# Fitting an antibody Fv to a 4Fe-4S domain-containing protein

The target is a 4Fe-4S domain-containing protein with the sequence: MILNPESEVLEELAKSILLAARTAPKAKGVDDIVTALVEKQDIETLASTMERLADEKGPGFAFLKRDAANLRNAGAVILIGVKTSGAAGLDCGACGFKTCAEMLDRQKVEVEFRGPNCMLKHVDLGIAIGAAAAKAKDFCIDNRVMYSIGAAARVSFMQDAHVVFGIPLSVTGKNIFFDRK

The starting antibody Fv is: VH: DVQLQESGPSLVKPSQTLSLTCSVTGDSVSVGSWSWIRKFPGNRLEYMGYVYYNGNIKYNPSLKSRISITRDTSKNQYYLDLNSVTTEDTATYYCANLRLGYWGQGTLVTVSA VL: DIVLTQSPATLSVTPGNSVSLSCRASQSVVGHLHWYQQKSHESPRLLIKYARVRASGIPSRFRGRGRGTRFRLSINSVETEDFGMYFCQQDKKFPSTFGGGTKLEIK

Predicted complex (target, then binder):
């Protein structure tokens, strides 16, 4: 008899959740989505990176420390990002530039993320994140989409991605990612 | 292309203030974190402090009230002032953005009478 | 302050052979350990960040490993351009600190 076995499958279900991100629709069928499952040995490095970012960014970013605590308590953590291969070529102006060539020629900005990027790549990322969060909900897995985990991951383990978000996953008797004390 | 270049005097007398300028091109000092690091004779490196893009500053406690790091965003420069120097402050001084991996060429500052 | 101790101080190697450099921290830095190369009269060059992540443009022959207090930098099939100083840096606890360095020289 195996008592309380549901936690034993969380990492496998996390990969199934990432499958939803992989198969989500992308503009023009160009798949720039990057996914990762965080190894347990890397959790504390991510959490302390989040805390360092909080200190560097100042008091208005104290939520990074709260989210670091959530990361340490998660049963699994997935990362979903985008590594843009270019622009859609539509010259639509949504990125803030009149033409895609103008945006692509702009000097890049590097804070936690790298930009500017084509707006449609950010939409692709949002759809992939939404699909993953929906699949996690279908599995009854507590989760929260977090910029903070993504920012820490982008500056450490996923530097090739341009924008990254993290989703901590938990299968306990309480949804810990929205717990307020 | 991001380039950092240190400028300032190569010789400073004991008890005076060592003042250096870091000129940044290809990126803005209003973005990211900008540091001063020094390398002593014998290759020992010491992290001195930083100014962050939002103006937050942090100094190595070993330098305490002797150190000041400031910036001028209109000139895209940031500065190091080190007060009350002694011969033990003789070092090559670097400005750097460590997260992006950019270092200046370094400037040797000698403290002697 | 967290003290980083590097060993050996000097490492002589024939090009084509592989080497491993050690960095030990006086207390855990988790994964906040970075490796630099500095050649004579040059600025430091970032090789490895966060113990294992190669910086942009760094050849795959450079590999980092470790966590906590013990870290290693490996260079497979050393090339003549690899000779110089190597040092580790931690930024887990302010102030950031650096190791004393390992000089990699031709045998």
């Amino acid at each position: 008899m195996i008592l309380n076995p549901e936690s034993e499958v969380l990492e496998e279900l996390a990969k199934s959740i990432l499958l939803a991100a992989r198969t989500a629709p992308k503009a023009k069928g160009v798949d720039d989505i990057v996914t990762a499952l965080v190894e347990k040995q890397d959790i504390e490095t991510l959490a302390s990176t989040m805390e360092r970012l909080a200190d560097e960014k100042g008091p208005g970013f104290a939520f990074l420390k709260r989210d670091a605590a959530n990361l340490r308590n998660a049963g699994a953590v997935i990362l979903i990002g985008v590594k843009t291969s270019g622009a859609a070529g539509l010259d639509c102006g949504a990125c803030g530039f009149k033409t895609c060539a103008e945006m692509l020629d702009r000097q890049k900005v590097e804070v936690e993320f790298r930009g500017p990027n084509c707006m449609l790549k950010h939409v692709d990322l949002g759809i992939a994140i939404g699909a993953a969060a929906a699949k996690a909900k279908d599995f009854c897995i507590d989760n929260r989409v977090m910029y903070s985990i993504g920012a820490a991951a982008r500056v450490s383990f996923m530097q090739d991605a341009h924008v990254v978000f993290g989703i901590p996953l938990s299968v306990t008797g309480k949804n810990i990612f929205f717990d307020r004390k | 292309d991001v380039q950092l270049q240190e400028s300032g005097p190569s010789l400073v007398k004991p008890s005076q203030t060592l003042s250096l300028t870091c000129s940044v091109t290809g990126d803005s000092v209003s973005v990211g974190s900008w540091s001063w690091i020094r390398k002593f004779p014998g290759n020992r490196l010491e992290y001195m402090g930083y100014v962050y893009y939002n103006g937050n500053i942090k100094y190595n406690p070993s330098l305490k009230s002797r150190i000041s790091i400031t910036r001028d965003t209109s000139k895209n420069q940031y500065y190091l002032d080190l007060n009350s120097v002694t011969t033990e402050d003789t070092a090559t001084y670097y400005c750097a953005n460590l997260r992006l991996g950019y270092w200046g060429q370094g400037t040797l500052v000698t403290v002697s009478a | 302050d967290i003290v980083l101790t590097q060993s050996p101080a000097t490492l002589s190697v024939t090009p084509g052979n592989s080497v491993s450099l050690s960095c030990r921290a006086s207390q855990s830095v988790v994964g906040h350990l970075h490796w630099y190369q500095q050649k004579s009269h040059e600025s430091p060059r970032l090789l490895i960040k966060y113990a294992r992540v190669r910086a942009s443009g760094i050849p795959s022959r450079f590999r980092g490993r470790g966590r906590g207090t013990r870290f290693r930098l490996s260079i497979n099939s050393v090339e003549t351009e690899d000779f110089g100083m190597y040092f580790c840096q931690q930024d887990k606890k302010f102030p950031s600190t650096f190791g004393g360095g390992t000089k990699l020289e031709i045998k």

The site includes a helix running from target Gln41 to Lys57, a loop from Gln107 to Glu112, and a patch from Val155 to Gln159. The antibody's light chain (LC) covers the early and middle helix and the patch, while its heavy chain (HC) mainly meets the end of the helix and the loop. Antibody residues always carry HC or LC, and numbering is sequential along each chain. All structures and effects described here come from computation, and none from experiment.

## Round 1

What happens when HC Y50F removes a hydroxyl from CDR-H2?

The replacement is predicted to be tolerated, with no clear gain, so the starting design remains the current lead. HC Tyr50 only grazes target Glu56, whereas phenylalanine rests against it. Elsewhere, HC Asn56 gains a hydrogen bond to the backbone of target Asp55, and LC His32 and LC Tyr50 settle against target Thr45. The hydroxyl seems dispensable, but the added contacts bring no evident benefit.

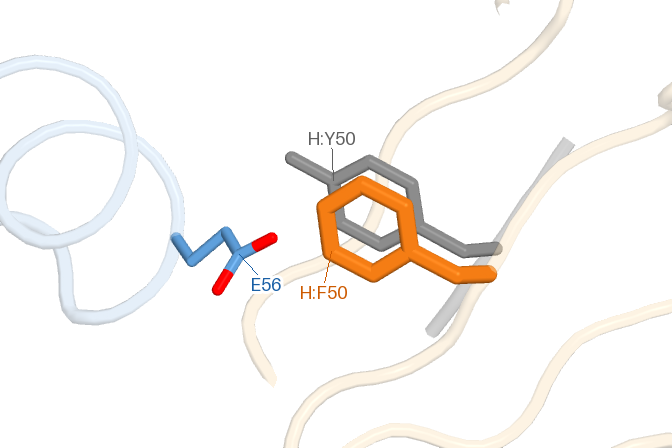
HC Y50F beside target Glu56, with the old side chain in gray, the new one in orange and target residues in blue. These views use one predicted model apiece and draw its polar contacts as dashes; only those that persist from model to model count as bonds in the text.

## Round 2

How does the design respond to LC G31L in CDR-L1?

Predicted binding is weaker, and the glycine stays. The backbone of LC Gly31 hydrogen-bonds to target Thr45. Leucine lies against target Thr45 and Phe157, and LC Tyr50 gains contact with target Val155, but that hydrogen bond disappears. Glycine may let the loop approach the helix in a way that extra nonpolar contact cannot make up for.

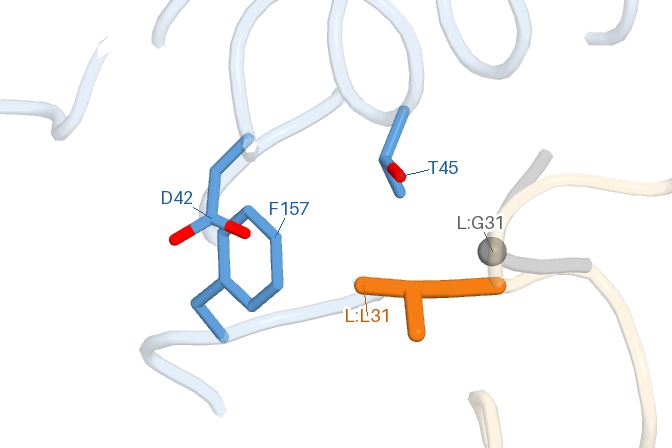
LC G31L with target Asp42, Thr45 and Phe157.

## Round 3

What follows from exchanging two valines, with LC V30K and LC V53Q?

The predicted effect is strongly negative, and neither replacement is kept. In the current lead, LC Val30 of CDR-L1 touches target Glu44 and Thr45, and LC Val53 of CDR-L2 sits against target Phe157. The variant cannot be placed reliably on the target, so its contacts are unknown. Glutamine may suit the aromatic ring less well than valine, and a nearby glutamate does not guarantee lysine a salt bridge, but either replacement could be responsible.

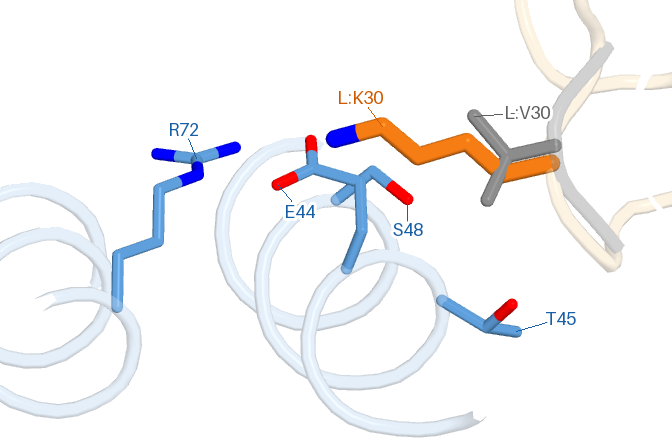
LC V30K, overlaid on the earlier design's pose, with target Glu44, Thr45, Ser48 and Arg72.

## Round 4

What is the effect of HC N56Y in CDR-H2 together with LC Y50D in CDR-L2?

This variant is a much poorer predicted binder and is set aside. HC Asn56 only brushes target Glu56, Lys57 and Gly58, while LC Tyr50 hydrogen-bonds to target Arg52 and leans on Ser156. No dependable binding arrangement emerges after the change. Aspartate could in principle pair with the arginine, but it lacks tyrosine's reach and broad surface. The new HC tyrosine might also crowd the end of the helix; the two effects cannot be separated.

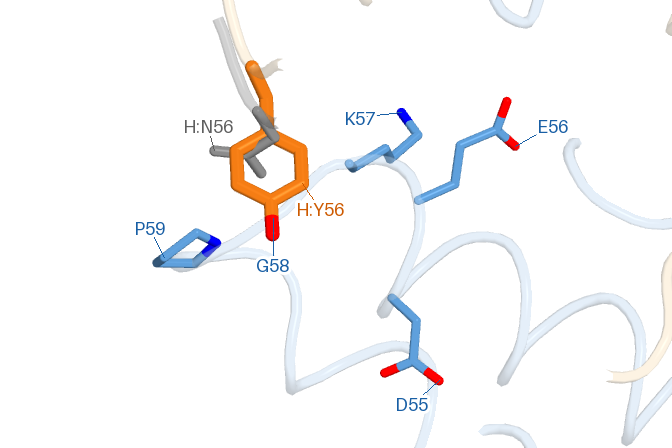
HC N56Y near the target stretch from Asp55 to Pro59.

## Round 5

How do two threonines, LC S56T and LC D91T, affect the design?

The pair is predicted to be advantageous, and both enter the current lead. In CDR-L2, LC Ser56 has no steady partner, and threonine there just reaches target Gln159 and Asp160. In CDR-L3, LC Asp91 gives up a salt bridge with target Arg52, which threonine only skims. LC His32 also gains contact with target Thr45.

These contacts do not readily explain the gain. One possibility is that shielding the aspartate from water costs more than its salt bridge returns, although neither replacement is tested alone.

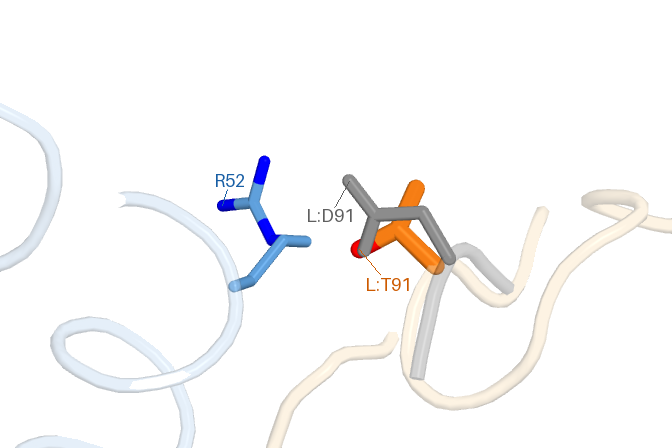
LC D91T beside target Arg52.

## Round 6

Do HC S28V and LC Y50F, each losing a hydroxyl, change anything?

Predicted binding is about the same, and the current lead is unchanged. HC position 28, in CDR-H1, has no lasting contact as either serine or valine. LC Phe50 still meets target Ser156 but lacks the tyrosine's contact with Thr45 and its hydrogen bond to target Arg52. That bond therefore appears dispensable. Together with round 4, this suggests that the ring may matter more, though both variants carry a second replacement.

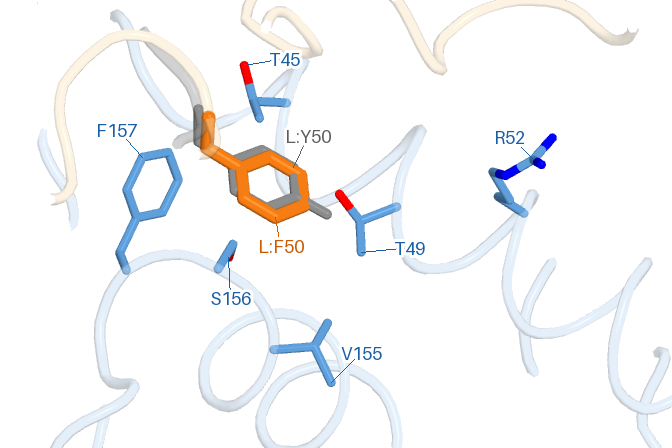
LC Y50F among target Thr45, Thr49, Arg52 and Val155 to Phe157.

## Round 7

What happens when LC K49S and LC R52S turn two basic residues into serines?

By the model, the variant is less likely to bind, so both original residues stay. At framework position LC 49, serine preserves a hydrogen bond to target Gln159 but loses the lysine's packing there. In CDR-L2, LC Arg52 forms a salt bridge with target Asp42, while serine finds no steady partner. The backbone of LC Arg54 also loses its bond to target Gln159.

LC Arg67 picks up a salt bridge with target Asp42 and hydrogen bonds to Gln41 and Thr45, apparently without compensating. Length or positive charge probably matters at one or both replaced positions.

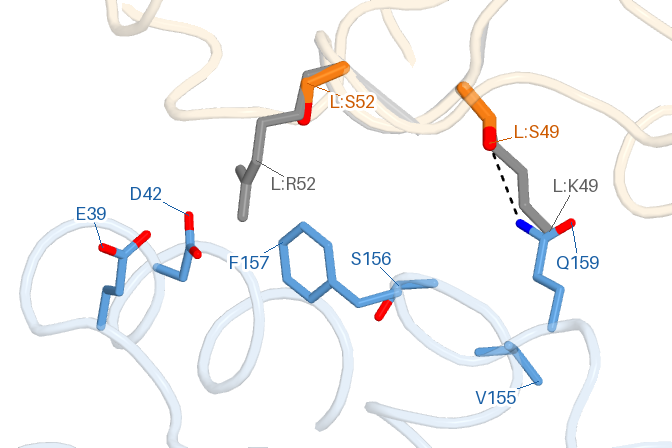
LC K49S and LC R52S with target residues including Asp42, Phe157 and Gln159.

## Round 8

How does adding positive charge through HC L100R and LC G31K play out?

The pair is predicted to be very damaging and is dropped. In CDR-H3, HC Arg100 lies against target Glu110 as leucine does, without forming a salt bridge. LC Lys31 does form one with target Asp42 and touches Thr45, but the glycine's backbone hydrogen bond is lost, as is the contact of LC His32 with target Thr45. The echo of round 2 suggests that bulk at LC 31 disturbs the fit, though the arginine may contribute.

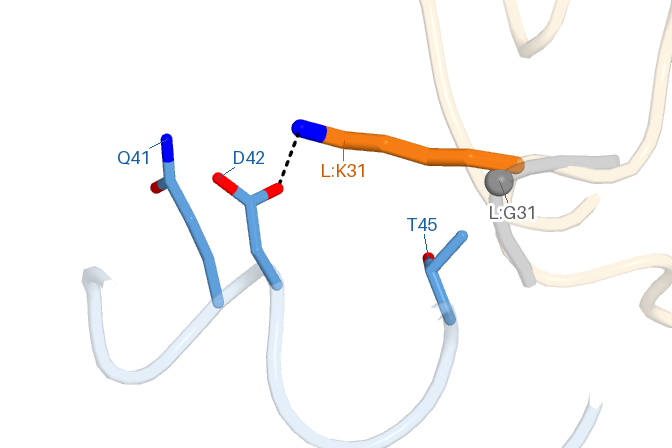
LC G31K with target Gln41, Asp42 and Thr45.

## Round 9

What comes of removing one tyrosine and adding another, with HC Y52S and LC V30Y?

Predicted binding is stronger, and this variant becomes the current lead. HC Tyr52 in CDR-H2 lies across target Glu56 and Lys57 and hydrogen-bonds to Glu112. Serine keeps contact with target Glu56 and bonds to its backbone, while HC Tyr53 takes up packing against target Lys57. LC Tyr30 rests on target Glu44, without the valine's contact with Thr45.

Elsewhere, LC Val53 gains contact with target Gln159, HC Val31 leaves target Val109, and HC Asn54 loses its bond to the target Lys57 backbone. A small residue may help CDR-H2 settle at the helix end, but the credit belongs to the pair.

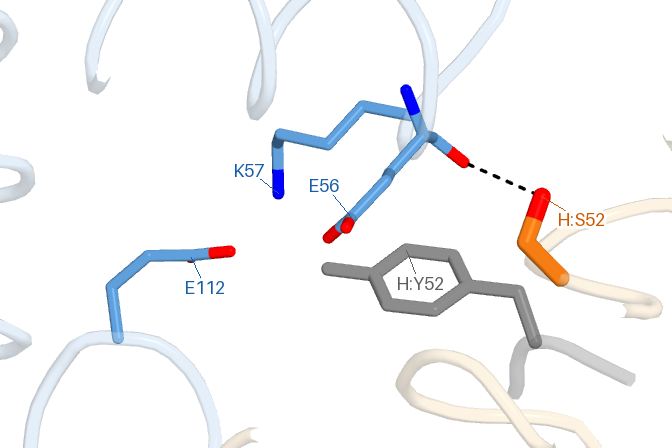
HC Y52S with target Glu56, Lys57 and Glu112.

## Round 10

What does LC H32N do on its own in CDR-L1?

The predicted effect is positive, and the asparagine joins the current lead. LC His32 presses against target Thr45, Ser48 and Thr49, with hydrogen bonds to target Ser48, Arg52 and the Thr45 backbone. Asparagine keeps only the bonds to target Ser48 and Arg52.

Across the interface, HC Tyr53 now touches target Val111, HC Asn56 bonds to the backbone of target Asp55, and HC Lys58 forms a salt bridge with that aspartate. The smaller amide plausibly keeps the useful polar bonds while letting the whole Fv seat better.

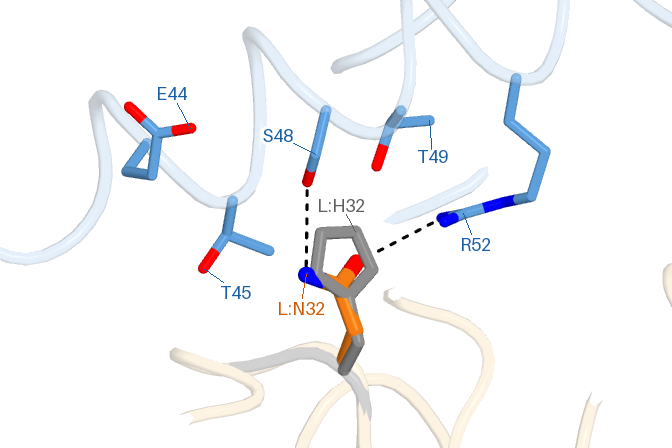
LC H32N facing target Glu44, Thr45, Ser48, Thr49 and Arg52.

## Round 11

How does CDR-H2 respond to adjacent histidines, HC S52H and HC Y53H?

The model makes this variant far less likely to bind, and it is not carried forward. In the current lead, HC Ser52 bonds to the target Glu56 backbone, while HC Tyr53 contacts target Glu56, Lys57 and Val111 and hydrogen-bonds to Glu112. The variant has no trustworthy placement to compare. Histidine may be too short to link helix and loop from HC 53. Size alone is a doubtful explanation at HC 52, which earlier accommodates tyrosine.

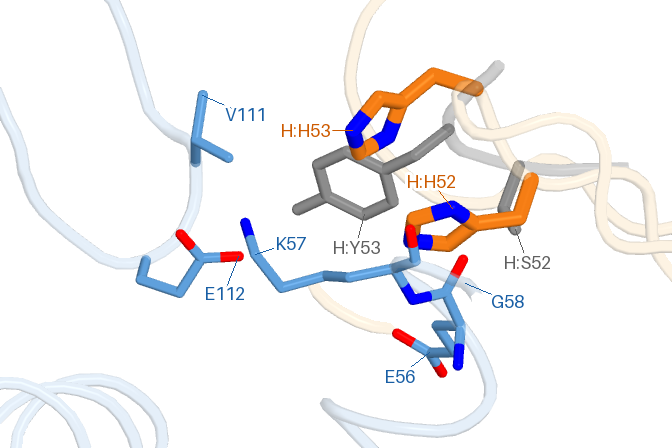
HC S52H and HC Y53H, overlaid on the earlier design's pose, with target Glu56 to Gly58, Val111 and Glu112.

## Round 12

What is the result of combining HC D27V with LC Y30G?

Predicted binding is much weaker, so the current lead stands. In CDR-H1, HC position 27 merely trades a faint contact with target Glu110 for one with Gln107. LC Gly30 loses the tyrosine's packing against target Glu44 and hardly reaches Thr45.

HC Ser33, LC Val53 and LC Lys92 lose contact with target Glu56, Gln159 and Ser48, respectively, although new polar links form to target Lys57 and Glu44. Lost surface and a looser CDR-L1 are plausible causes, but the HC replacement cannot be excluded.

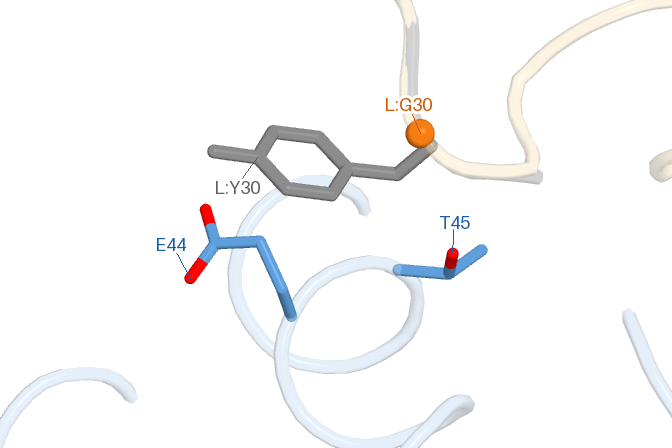
LC Y30G beside target Glu44 and Thr45.

## Round 13

What do the neighboring replacements LC G31S and LC N32D bring?

The variant is a poorer predicted binder, and neither is adopted. LC Ser31 keeps the backbone bond to target Thr45 and adds packing against Thr45 and Phe157. LC Asp32 keeps the bond to target Ser48 and makes a salt bridge with target Arg52 in place of a hydrogen bond.

These local contacts do not explain the decline. Farther away, links to target Lys57 and Glu44 appear, but HC Tyr53 loses target Val111 and Glu112, and HC Asn56 loses its bond to the target Glu56 backbone. The pair may shift the Fv at the heavy chain's expense.

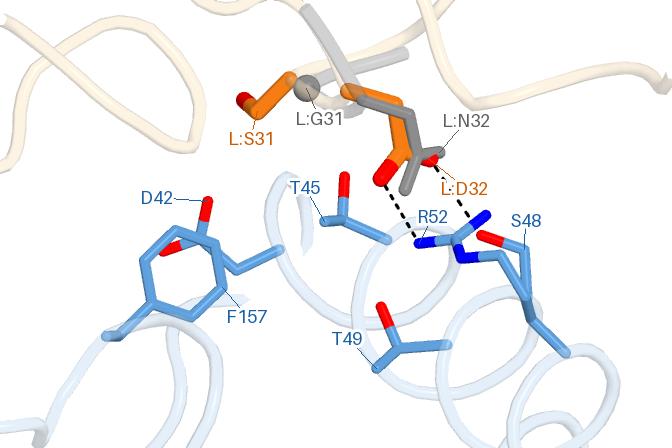
LC G31S and LC N32D with target residues including Thr45, Ser48, Arg52 and Phe157.

## Round 14

What happens when LC R52W places an indole in CDR-L2?

The predicted effect is large and negative, and the arginine is retained. LC Arg52 both pairs with target Asp42 and lies against Phe157, whereas the tryptophan variant yields no reliable complex. Tryptophan could suit an aromatic neighbor, but it cannot supply the charge. Since serine here also accompanies a decline, a long, positive side chain seems the best match.

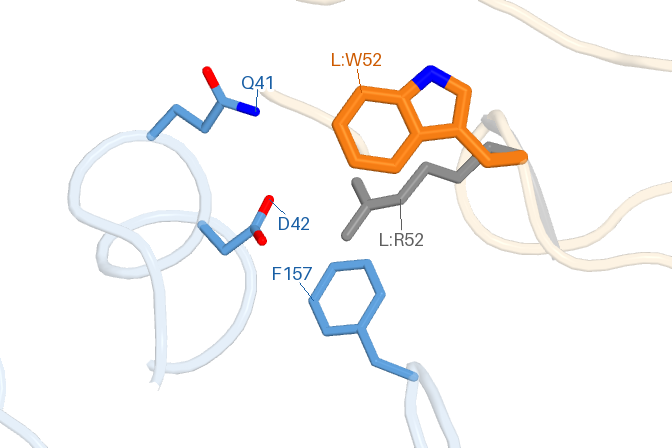
LC R52W, overlaid on the earlier design's pose, with target Gln41, Asp42 and Phe157.

## The resulting design

The best design overall is the lead from round 10: VH: DVQLQESGPSLVKPSQTLSLTCSVTGDSVSVGSWSWIRKFPGNRLEYMGYVSYNGNIKYNPSLKSRISITRDTSKNQYYLDLNSVTTEDTATYYCANLRLGYWGQGTLVTVSA VL: DIVLTQSPATLSVTPGNSVSLSCRASQSVYGNLHWYQQKSHESPRLLIKYARVRATGIPSRFRGRGRGTRFRLSINSVETEDFGMYFCQQTKKFPSTFGGGTKLEIK

It carries HC Y52S with LC V30Y, H32N, S56T and D91T. It is a far better predicted binder than the start, and its interface is modelled with confidence.

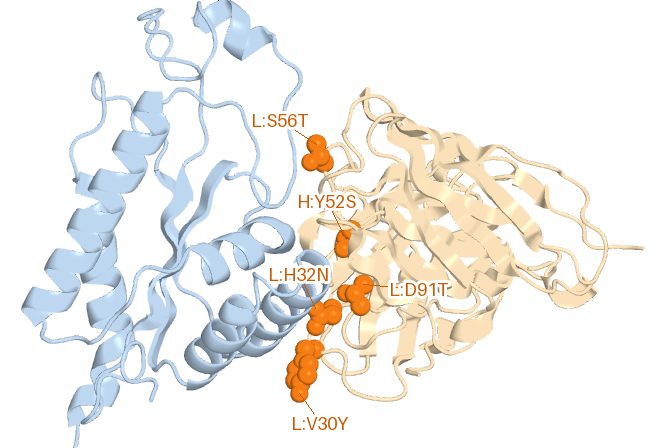
The whole final complex, with the target in pale blue, the antibody in pale orange and side chains that differ from the start as orange spheres.

## What this target wants from a binder

Along the helix, the predictions favor a side chain with packing surface, such as tyrosine, at LC 30 against target Glu44, and glycine at LC 31 beside target Thr45. Around target Arg52 they favor neutral partners: asparagine at LC 32, an aromatic ring at LC 50 and, less certainly, threonine at LC 91. Arginine at LC 52 serves target Asp42 and Phe157, with LC Val53 and LC Lys49 covering the adjoining patch.

On the heavy chain, the favored arrangement has a small polar residue at HC 52 by target Glu56 and tyrosine at HC 53 spanning helix and loop. HC Lys58 pairs with target Asp55, and HC Arg99 with target Glu56 and Glu112, though neither antibody position is varied.

The predictions argue most directly against bulk at LC 31 and tryptophan at LC 52. Paired replacements also caution against lysine or glycine at LC 30, aspartate at LC 32 or LC 50, and histidines at HC 52 and HC 53. A new salt bridge is not enough to improve predicted binding, which seems to depend more on keeping both chains seated together.